Tuning a minibinder against a TetR/AcrR family regulator

The starting design is an 84-residue helical minibinder that lies against a helical surface of its target, a TetR/AcrR family transcriptional regulator from Gammaproteobacteria. All structures and binding outcomes here are computer predictions, not measurements.

Target sequence: MQATTQSLIESGQVTDPESPRGRLLAQAAHLFKTKGYERTTVRDLAAAVGIQSGSIFHHFRTKEDILFAIMAETIHTITARMKAAVEAAHSPRDKVRALIRCELESIHGETSEAMTVLVYEWRSLSEARQAEILKMRDEYEQLWLGTLESARQSGQLDVNVPVLRRFLTGALSWTVFWYKPGGDMSLDDLADQALKLAIK

Starting design: MISYEEIKKIYDGLPDEDKEEFKEQMRKLALALSLDYFFYGDDEEIEDLIDVLQLFLASEDGDDEELEETLERYRRRRRRRRRR

Computed backbone of the complex, before any changes:
């Protein structure tokens, strides 16, 4: 278990993936991505984890509660992992690389199914829950912007930081069209290329 | 901006062997736009395009009742955003 993930479990921000509730969340994310949120029934979820449909109620009261938990836990995990990677990096250049590498991981790697569910479905939540999700997004963005601004102040960047972040968001997001996980280019290789575009 | 009906017309007009590839490209487009929109979205036309793509992808094998429910959900989502 990654140390960052274990810390989030201990603080209650993330469900233990080995628990019955955690297994339900993982299967729900997979089904919501592959079958669609609207088409996935409570019966589908129960069947996926090998329990009775009524037993879902012991974990979550509604399908929307499951959806929100997937989203919130995904943002918390991605943000915490990125923060840890930035803190572990020594140079401003390596900190910017950590930002890029972590975001590429969220799009293409281990958490990509939950990330897909998040960006597709957050507008399906109640207004109050949408506001909670956007607050978590703002914390993630502040990590990006703060780290890039520190690199600029140290002389490593000579660009408008909010504009650079917008360019990188677009460029990294667009890799879904052409990047093939498991192909000739690793995510580390891809991050190195994107870094060359962001910094001299 | 392109409508649901326009995308469906393009799709229905494709040879059967091209239909799955078209859907895959629309899935990638919806994902790329949704990633960007989550962080920086404030453009109503882009949000409409995302909704149209999601509707198209959700309706692939649904019957008329399921499609109508999906359409009503997207219309409700849009009304909540535009309240005055």
């Amino acid at each position: 278990m990654q140390a960052t993930t274990q810390s989030l479990i201990e603080s209650g921000q993330v469900t233990d993936p080995e628990s019955p509730r955690g297994r339900l969340l993982a299967q729900a994310a997979h089904l919501f991505k592959t079958k669609g949120y609207e088409r996935t029934t409570v019966r589908d979820l129960a069947a996926a984890v090998g329990i009775q449909s009524g037993s879902i109620f012991h974990h979550f009261r509604t399908k929307e509660d499951i959806l929100f938990a997937i989203m919130a836990e995904t943002i918390h995990t991605i943000t915490a992992r990125m923060k840890a990677a930035v803190e572990a990096a020594h140079s401003p250049r390596d900190k910017v690389r950590a930002l890029i590498r972590c975001e590429l991981e969220s799009i293409h790697g281990e958490t990509s199914e939950a990330m897909t569910v998040l960006v597709y479905e957050w507008r399906s939540l109640s207004e109050a829950r949408q506001a909670e999700i956007l607050k978590m997004r703002d914390e993630y963005e502040q990590l990006w912007l703060g780290t890039l601004e520190s690199a600029r102040q140290s002389g490593q960047l000579d660009v408008n930081v909010p504009v650079l972040r917008r360019f990188l968001t677009g460029a990294l997001s667009w890799t879904v069209f052409w990047y093939k996980p498991g192909g000739d280019m690793s995510l580390d290789d891809l991050a190195d290329q994107a870094l060359k575009l962001a910094i001299k | 901006m392109i409508s649901y009906e326009e995308i469906k017309k393009i799709y229905d007009g494709l040879p059967d062997e091209d239909k799955e590839e078209f859907k895959e490209q629309m899935r990638k487009l919806a994902l790329a736009l949704s990633l960007d929109y989550f962080f920086y979205g404030d453009d109503e036309e882009i949000e409409d395009l995302i909704d149209v793509l999601q509707l198209f992808l959700a309706s692939e094998d649904g019957d008329d009742e399921e499609l109508e429910e999906t359409l009503e959900r997207y219309r409700r989502r849009r009304r909540r955003r535009r309240r005055r």

Binder helix 2 makes most of the nonpolar contacts, with Phe38 nestled among the target's Leu118, Val119, Trp122, Ile133 and Arg137. On helix 3, Glu47 and Asp51 form salt bridges with target Arg123, while helix 4 reaches target Glu38 and Arg39. Below, residues numbered above 100 are the target's, and the rest are the binder's unless stated otherwise.

1. Here S34G+E47Q is examined, and predicted binding is diminished. Gly34 gives up most of serine's contact with Val119 and Tyr120, and glycine tends to destabilize helices. Gln47 still touches Arg123 but cannot form the salt bridge. Either loss could matter, and the starting design remains the current lead.

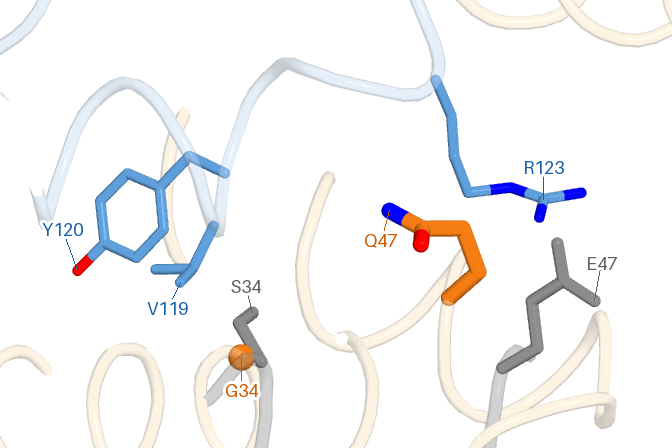
S34G+E47Q beside target Val119, Tyr120 and Arg123, with old side chains gray, new ones orange and target residues blue. Each close-up shows one of several predicted models, with close polar atoms joined by dashes; the text counts only contacts that most of the models share.

2. The A32M+R77L variant is predicted to bind about as strongly as the current lead. Met32 adds Ser173 and Val176 to alanine's contacts with Trp174 and Phe177. On helix 4, Leu77 removes a positive charge near Arg123 but also a hydrogen bond to Ser124. Neither change is kept.

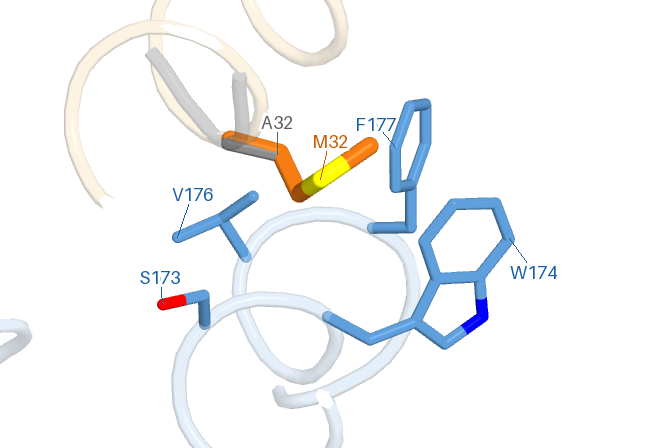
A32M with target Ser173, Trp174, Val176 and Phe177.

3. Q54R+D64T leaves predicted affinity higher, and this becomes the current lead. On helix 3, Arg54 keeps glutamine's hydrogen bond to the Tyr120 backbone, rests against that residue and adds a salt bridge to Glu121, despite nearby Arg123. Position 64 has no lasting target contact either way, though neighboring Asp63 now pairs with target Arg39. The new salt bridges plausibly explain the gain.

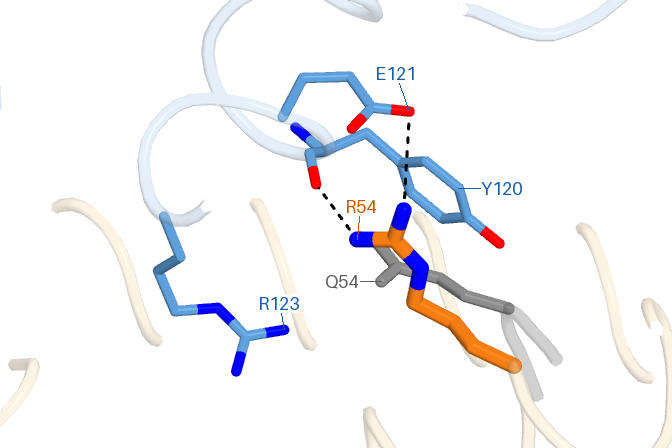
Q54R with target Tyr120, Glu121 and Arg123.

4. Bearing K28R+F39L, the binder is expected to bind with unchanged strength. Arg28 stays against Phe177 and adds a hydrogen bond to its backbone. Leu39 retains phenylalanine's contacts with Arg137, Tyr140, Glu141 and Thr169, suggesting that a ring is optional there. The pair is not carried forward.

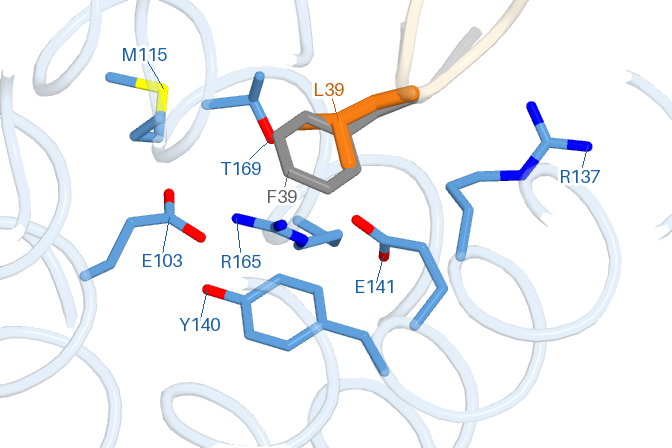
F39L among target Arg137, Tyr140, Glu141 and Thr169.

5. With K28I+R54M, modelled binding deteriorates relative to the current lead. Ile28 reaches Trp174 as well as Phe177. Met54 still touches Tyr120 but loses both the backbone hydrogen bond and the Glu121 salt bridge, which nonpolar contact probably cannot replace.

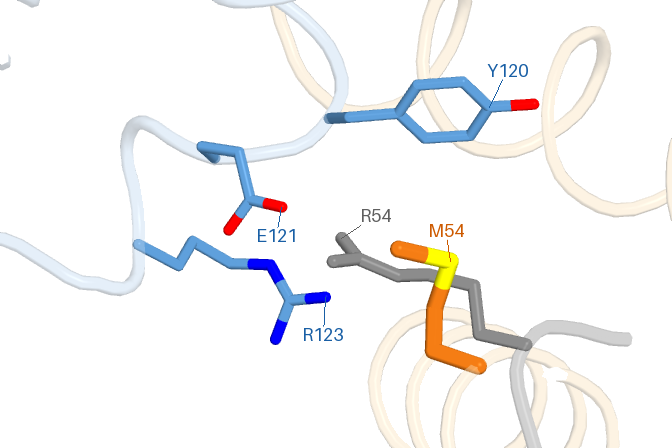
R54M with target Tyr120, Glu121 and Arg123.

6. This trial examines F38D+Y40E, and predicted binding is greatly diminished. The variant cannot be placed reliably on the target, so its contacts are unknown. Previously, Phe38 occupied a largely hydrophobic pocket and Tyr40 lay against Arg165, Arg166 and Thr169. Burying aspartate in that pocket would likely be costly, although Glu40 may contribute.

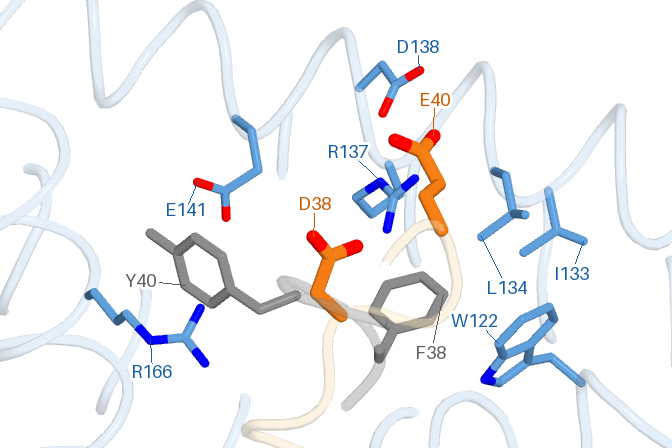
F38D+Y40E laid onto the earlier design's pose, near target Trp122, Ile133, Arg137, Glu141 and Arg166.

7. The Y37R+L57F variant is predicted to bind less strongly than the current lead. Arg37 trades tyrosine's packing against Trp122 for a hydrogen bond to the Val119 backbone and brings positive charge near Arg123, whose salt bridge with Asp51 disappears. Position 57 only grazes Tyr120 in either form, so Arg37 is the likelier cause.

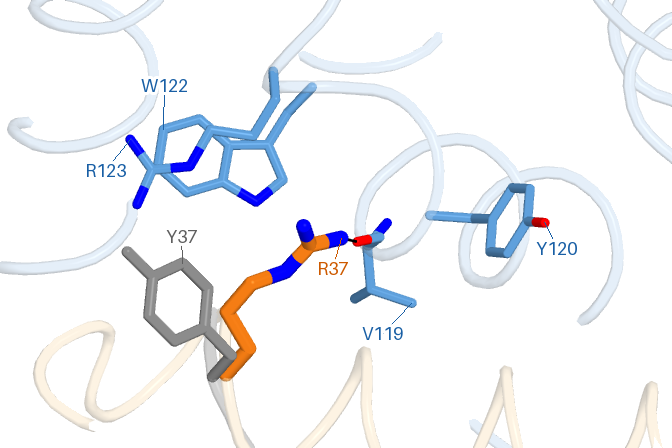
Y37R with target Val119, Tyr120, Trp122 and Arg123.

8. L35Q+I50Y leaves computed affinity far lower. Gln35 keeps leucine's contacts with Val119 and Ser173 and adds Ile107. Ile50 hardly reached Arg123, whereas Tyr50 meets Tyr120 and hydrogen bonds to its backbone. These contacts do not explain the drop, though burying an unpaired glutamine amide is one possibility.

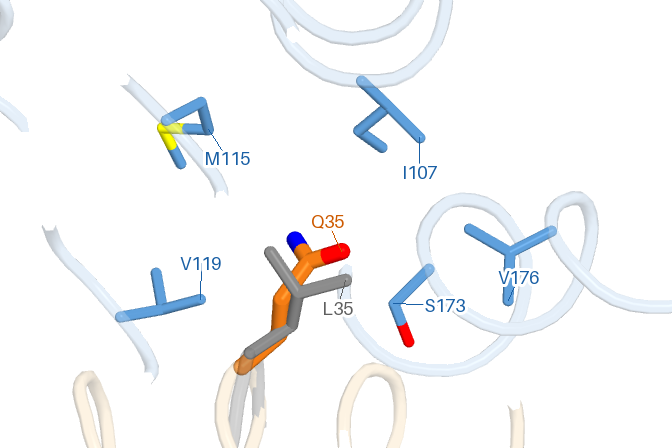
L35Q among target Ile107, Met115, Val119 and Ser173.

9. Carrying R54Y+D63E, the binder is expected to bind less strongly. Tyr54 hydrogen bonds to Glu121 and the backbone of target Tyr37, but lacks arginine's salt bridge and its bond to the Tyr120 backbone. In the loop, Glu63 preserves the salt bridge to target Arg39. As in trial 5, losing Arg54 looks costly.

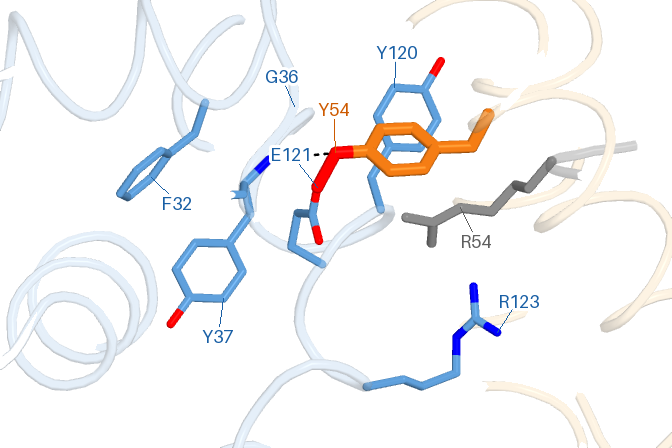
R54Y with target Tyr37, Tyr120, Glu121 and Arg123.

10. For E47D+R73E, predicted binding falls below that of the current lead. The shorter Asp47 still pairs with Arg123 but no longer packs against it. Glu73 loses arginine's contact with that same residue, despite a seemingly more suitable charge. Packing around Arg123 may therefore matter alongside charge.

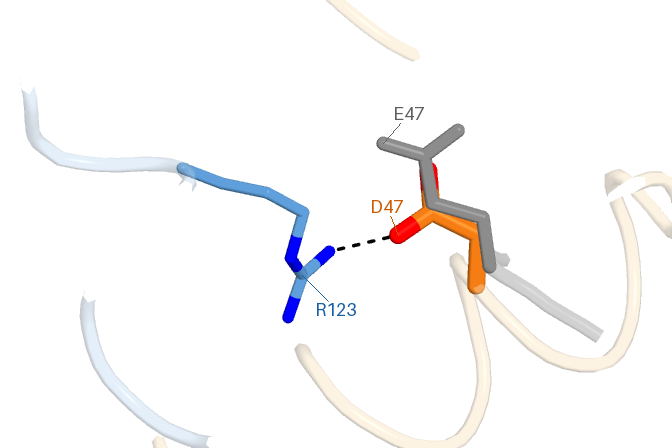
E47D beside target Arg123.

11. Here the changes are A30V+Y40L, and modelled binding is essentially unaffected. Val30 makes fuller contact with Tyr120 than alanine did. Leu40 stays against Arg166 and Thr169 but loses Arg165 and the hydrogen bond to the Arg166 backbone. Tyr40 appears replaceable, but neither change is kept.

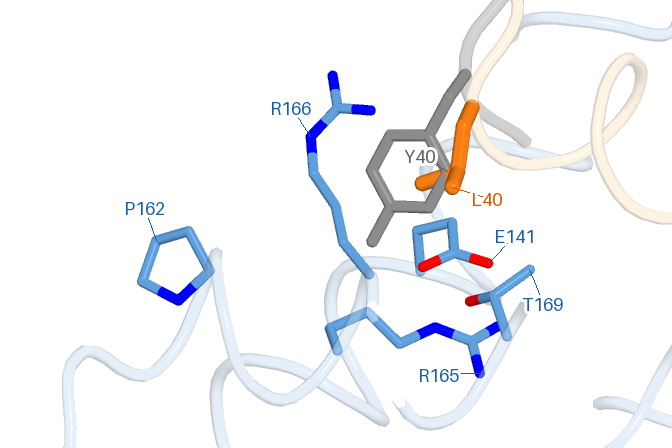
Y40L with target Arg165, Arg166 and Thr169.

12. The F38L+F39Y variant is predicted to bind far less strongly than the current lead. Leu38 retains Leu118 and Trp122 but stops packing against Val119, Ile133 and Arg137. Tyr39 also loses packing with Arg137, although both backbones hydrogen bond to it. Together with trial 6, this suggests that the pocket needs Phe38 to fill it, but the new hydroxyl at 39 could also hurt.

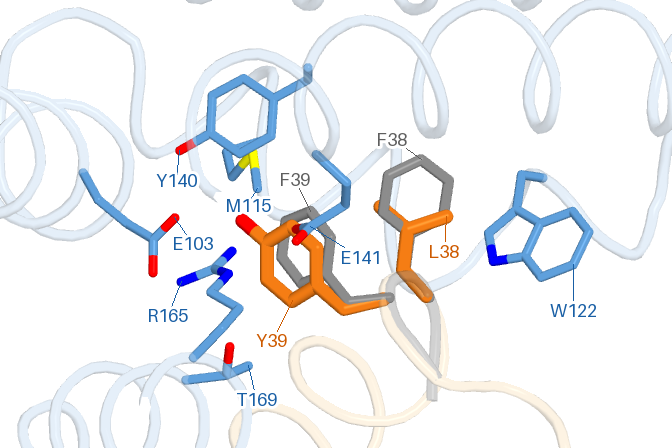
F38L+F39Y with target Trp122, Tyr140, Glu141 and Thr169.

13. D63N+E69Q leaves predicted affinity about where it was. Asn63 touches target Arg39 without aspartate's salt bridge, while Gln69 touches target Glu38 without glutamate's like charge. The effects may cancel, or both may be small. The current lead stands.

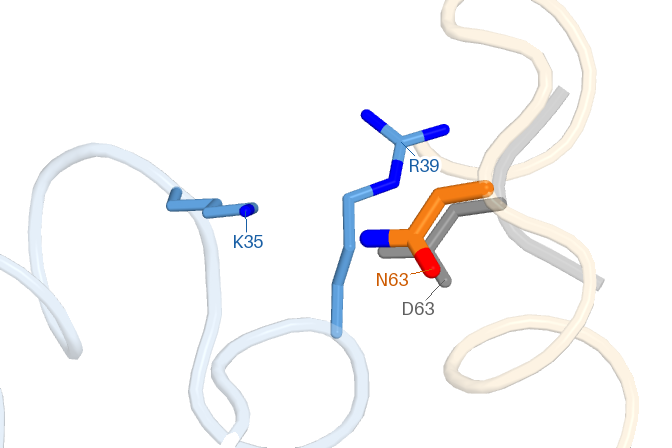
D63N near target Lys35 and Arg39.

14. Bearing Y40N+E69V, the binder is predicted to bind more strongly and becomes the current lead. Of tyrosine's partners, Asn40 keeps only Arg166, and without the hydrogen bond. Val69 stays against target Glu38 and removes a like charge. That relief might help, but trial 13 offered it without a net gain, so the contacts leave the cause unsettled.

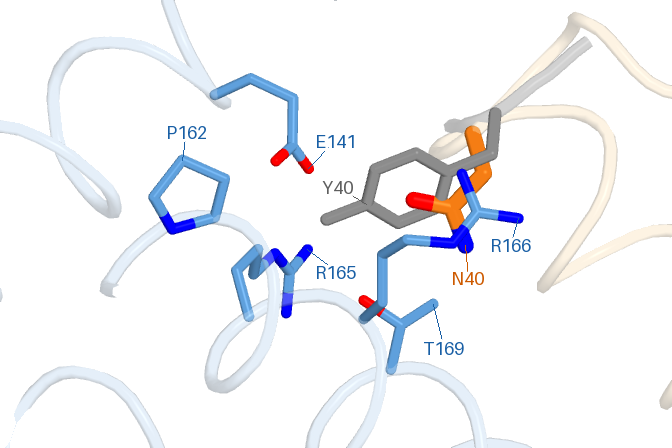
Y40N with target Arg165, Arg166 and Thr169.

15. With L35S+F39W, computed binding improves on the current lead, and both changes are kept. Ser35 gives up Ile107 and Met115, stays against Val119 and hydrogen bonds to Ser173, giving it a polar partner that Gln35 lacked. Trp39 keeps Tyr140, Glu141 and Thr169 and exchanges Met115 for Arg137. The hydrogen bond, the broader ring or both could be responsible.

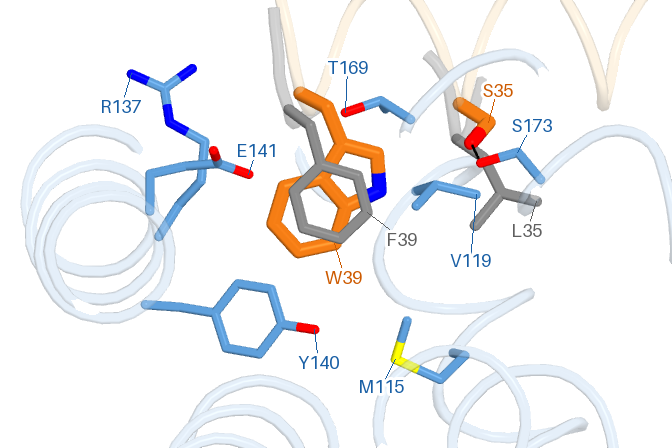
L35S+F39W with target Val119, Arg137, Tyr140, Glu141, Thr169 and Ser173.

16. Here E65V+R73H is examined, and predicted binding is diminished. On helix 4, Val65 still touches target Glu38, and His73 still touches Arg123 without arginine's like charge. Ala30 loses contact with Tyr120, but little in the contacts accounts for the decline.

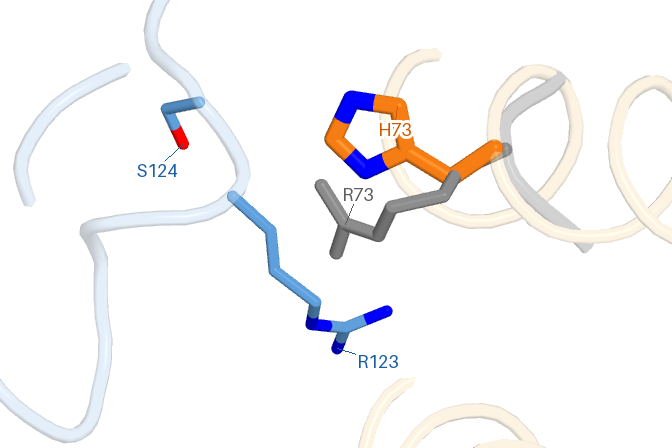
R73H near target Arg123 and Ser124.

The best design overall comes from trial 15. It carries L35S+F39W+Y40N+Q54R+D64T+E69V, has a confidently modelled interface, and is predicted to bind far better than the start.

Final design: MISYEEIKKIYDGLPDEDKEEFKEQMRKLALALSSDYFWNGDDEEIEDLIDVLRLFLASEDGDTEELEVTLERYRRRRRRRRRR

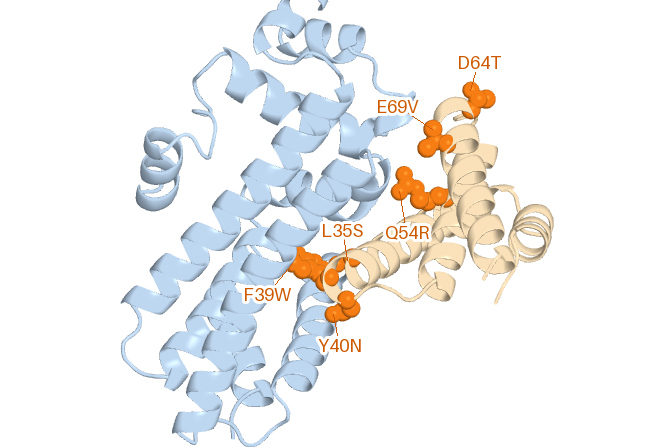
The whole final complex, with the target pale blue, the binder pale orange and side chains that differ from the start as orange spheres.

Because changes came in pairs, the preferences at single positions are inferences. On helix 2, the predictions favor phenylalanine at 38 in the hydrophobic pocket, tyrosine at 37 against Trp122, and tryptophan at 39 combined with a small hydrogen-bonding serine at 35. Position 40 accepts smaller neutral side chains, while extra bulk at 30 or 32 brings no evident gain.

On helix 3, they favor arginine at 54 to engage Glu121 and the Tyr120 backbone, plus glutamate at 47 and aspartate at 51 to hold Arg123. On helix 4, the favored design has valine at 69 and retains arginine at 73. The predictions argue most strongly against shrinking or charging position 38 and against combining Gln35 with Tyr50. They also disfavor arginine at 37, methionine or tyrosine at 54, and shortening or neutralizing Glu47.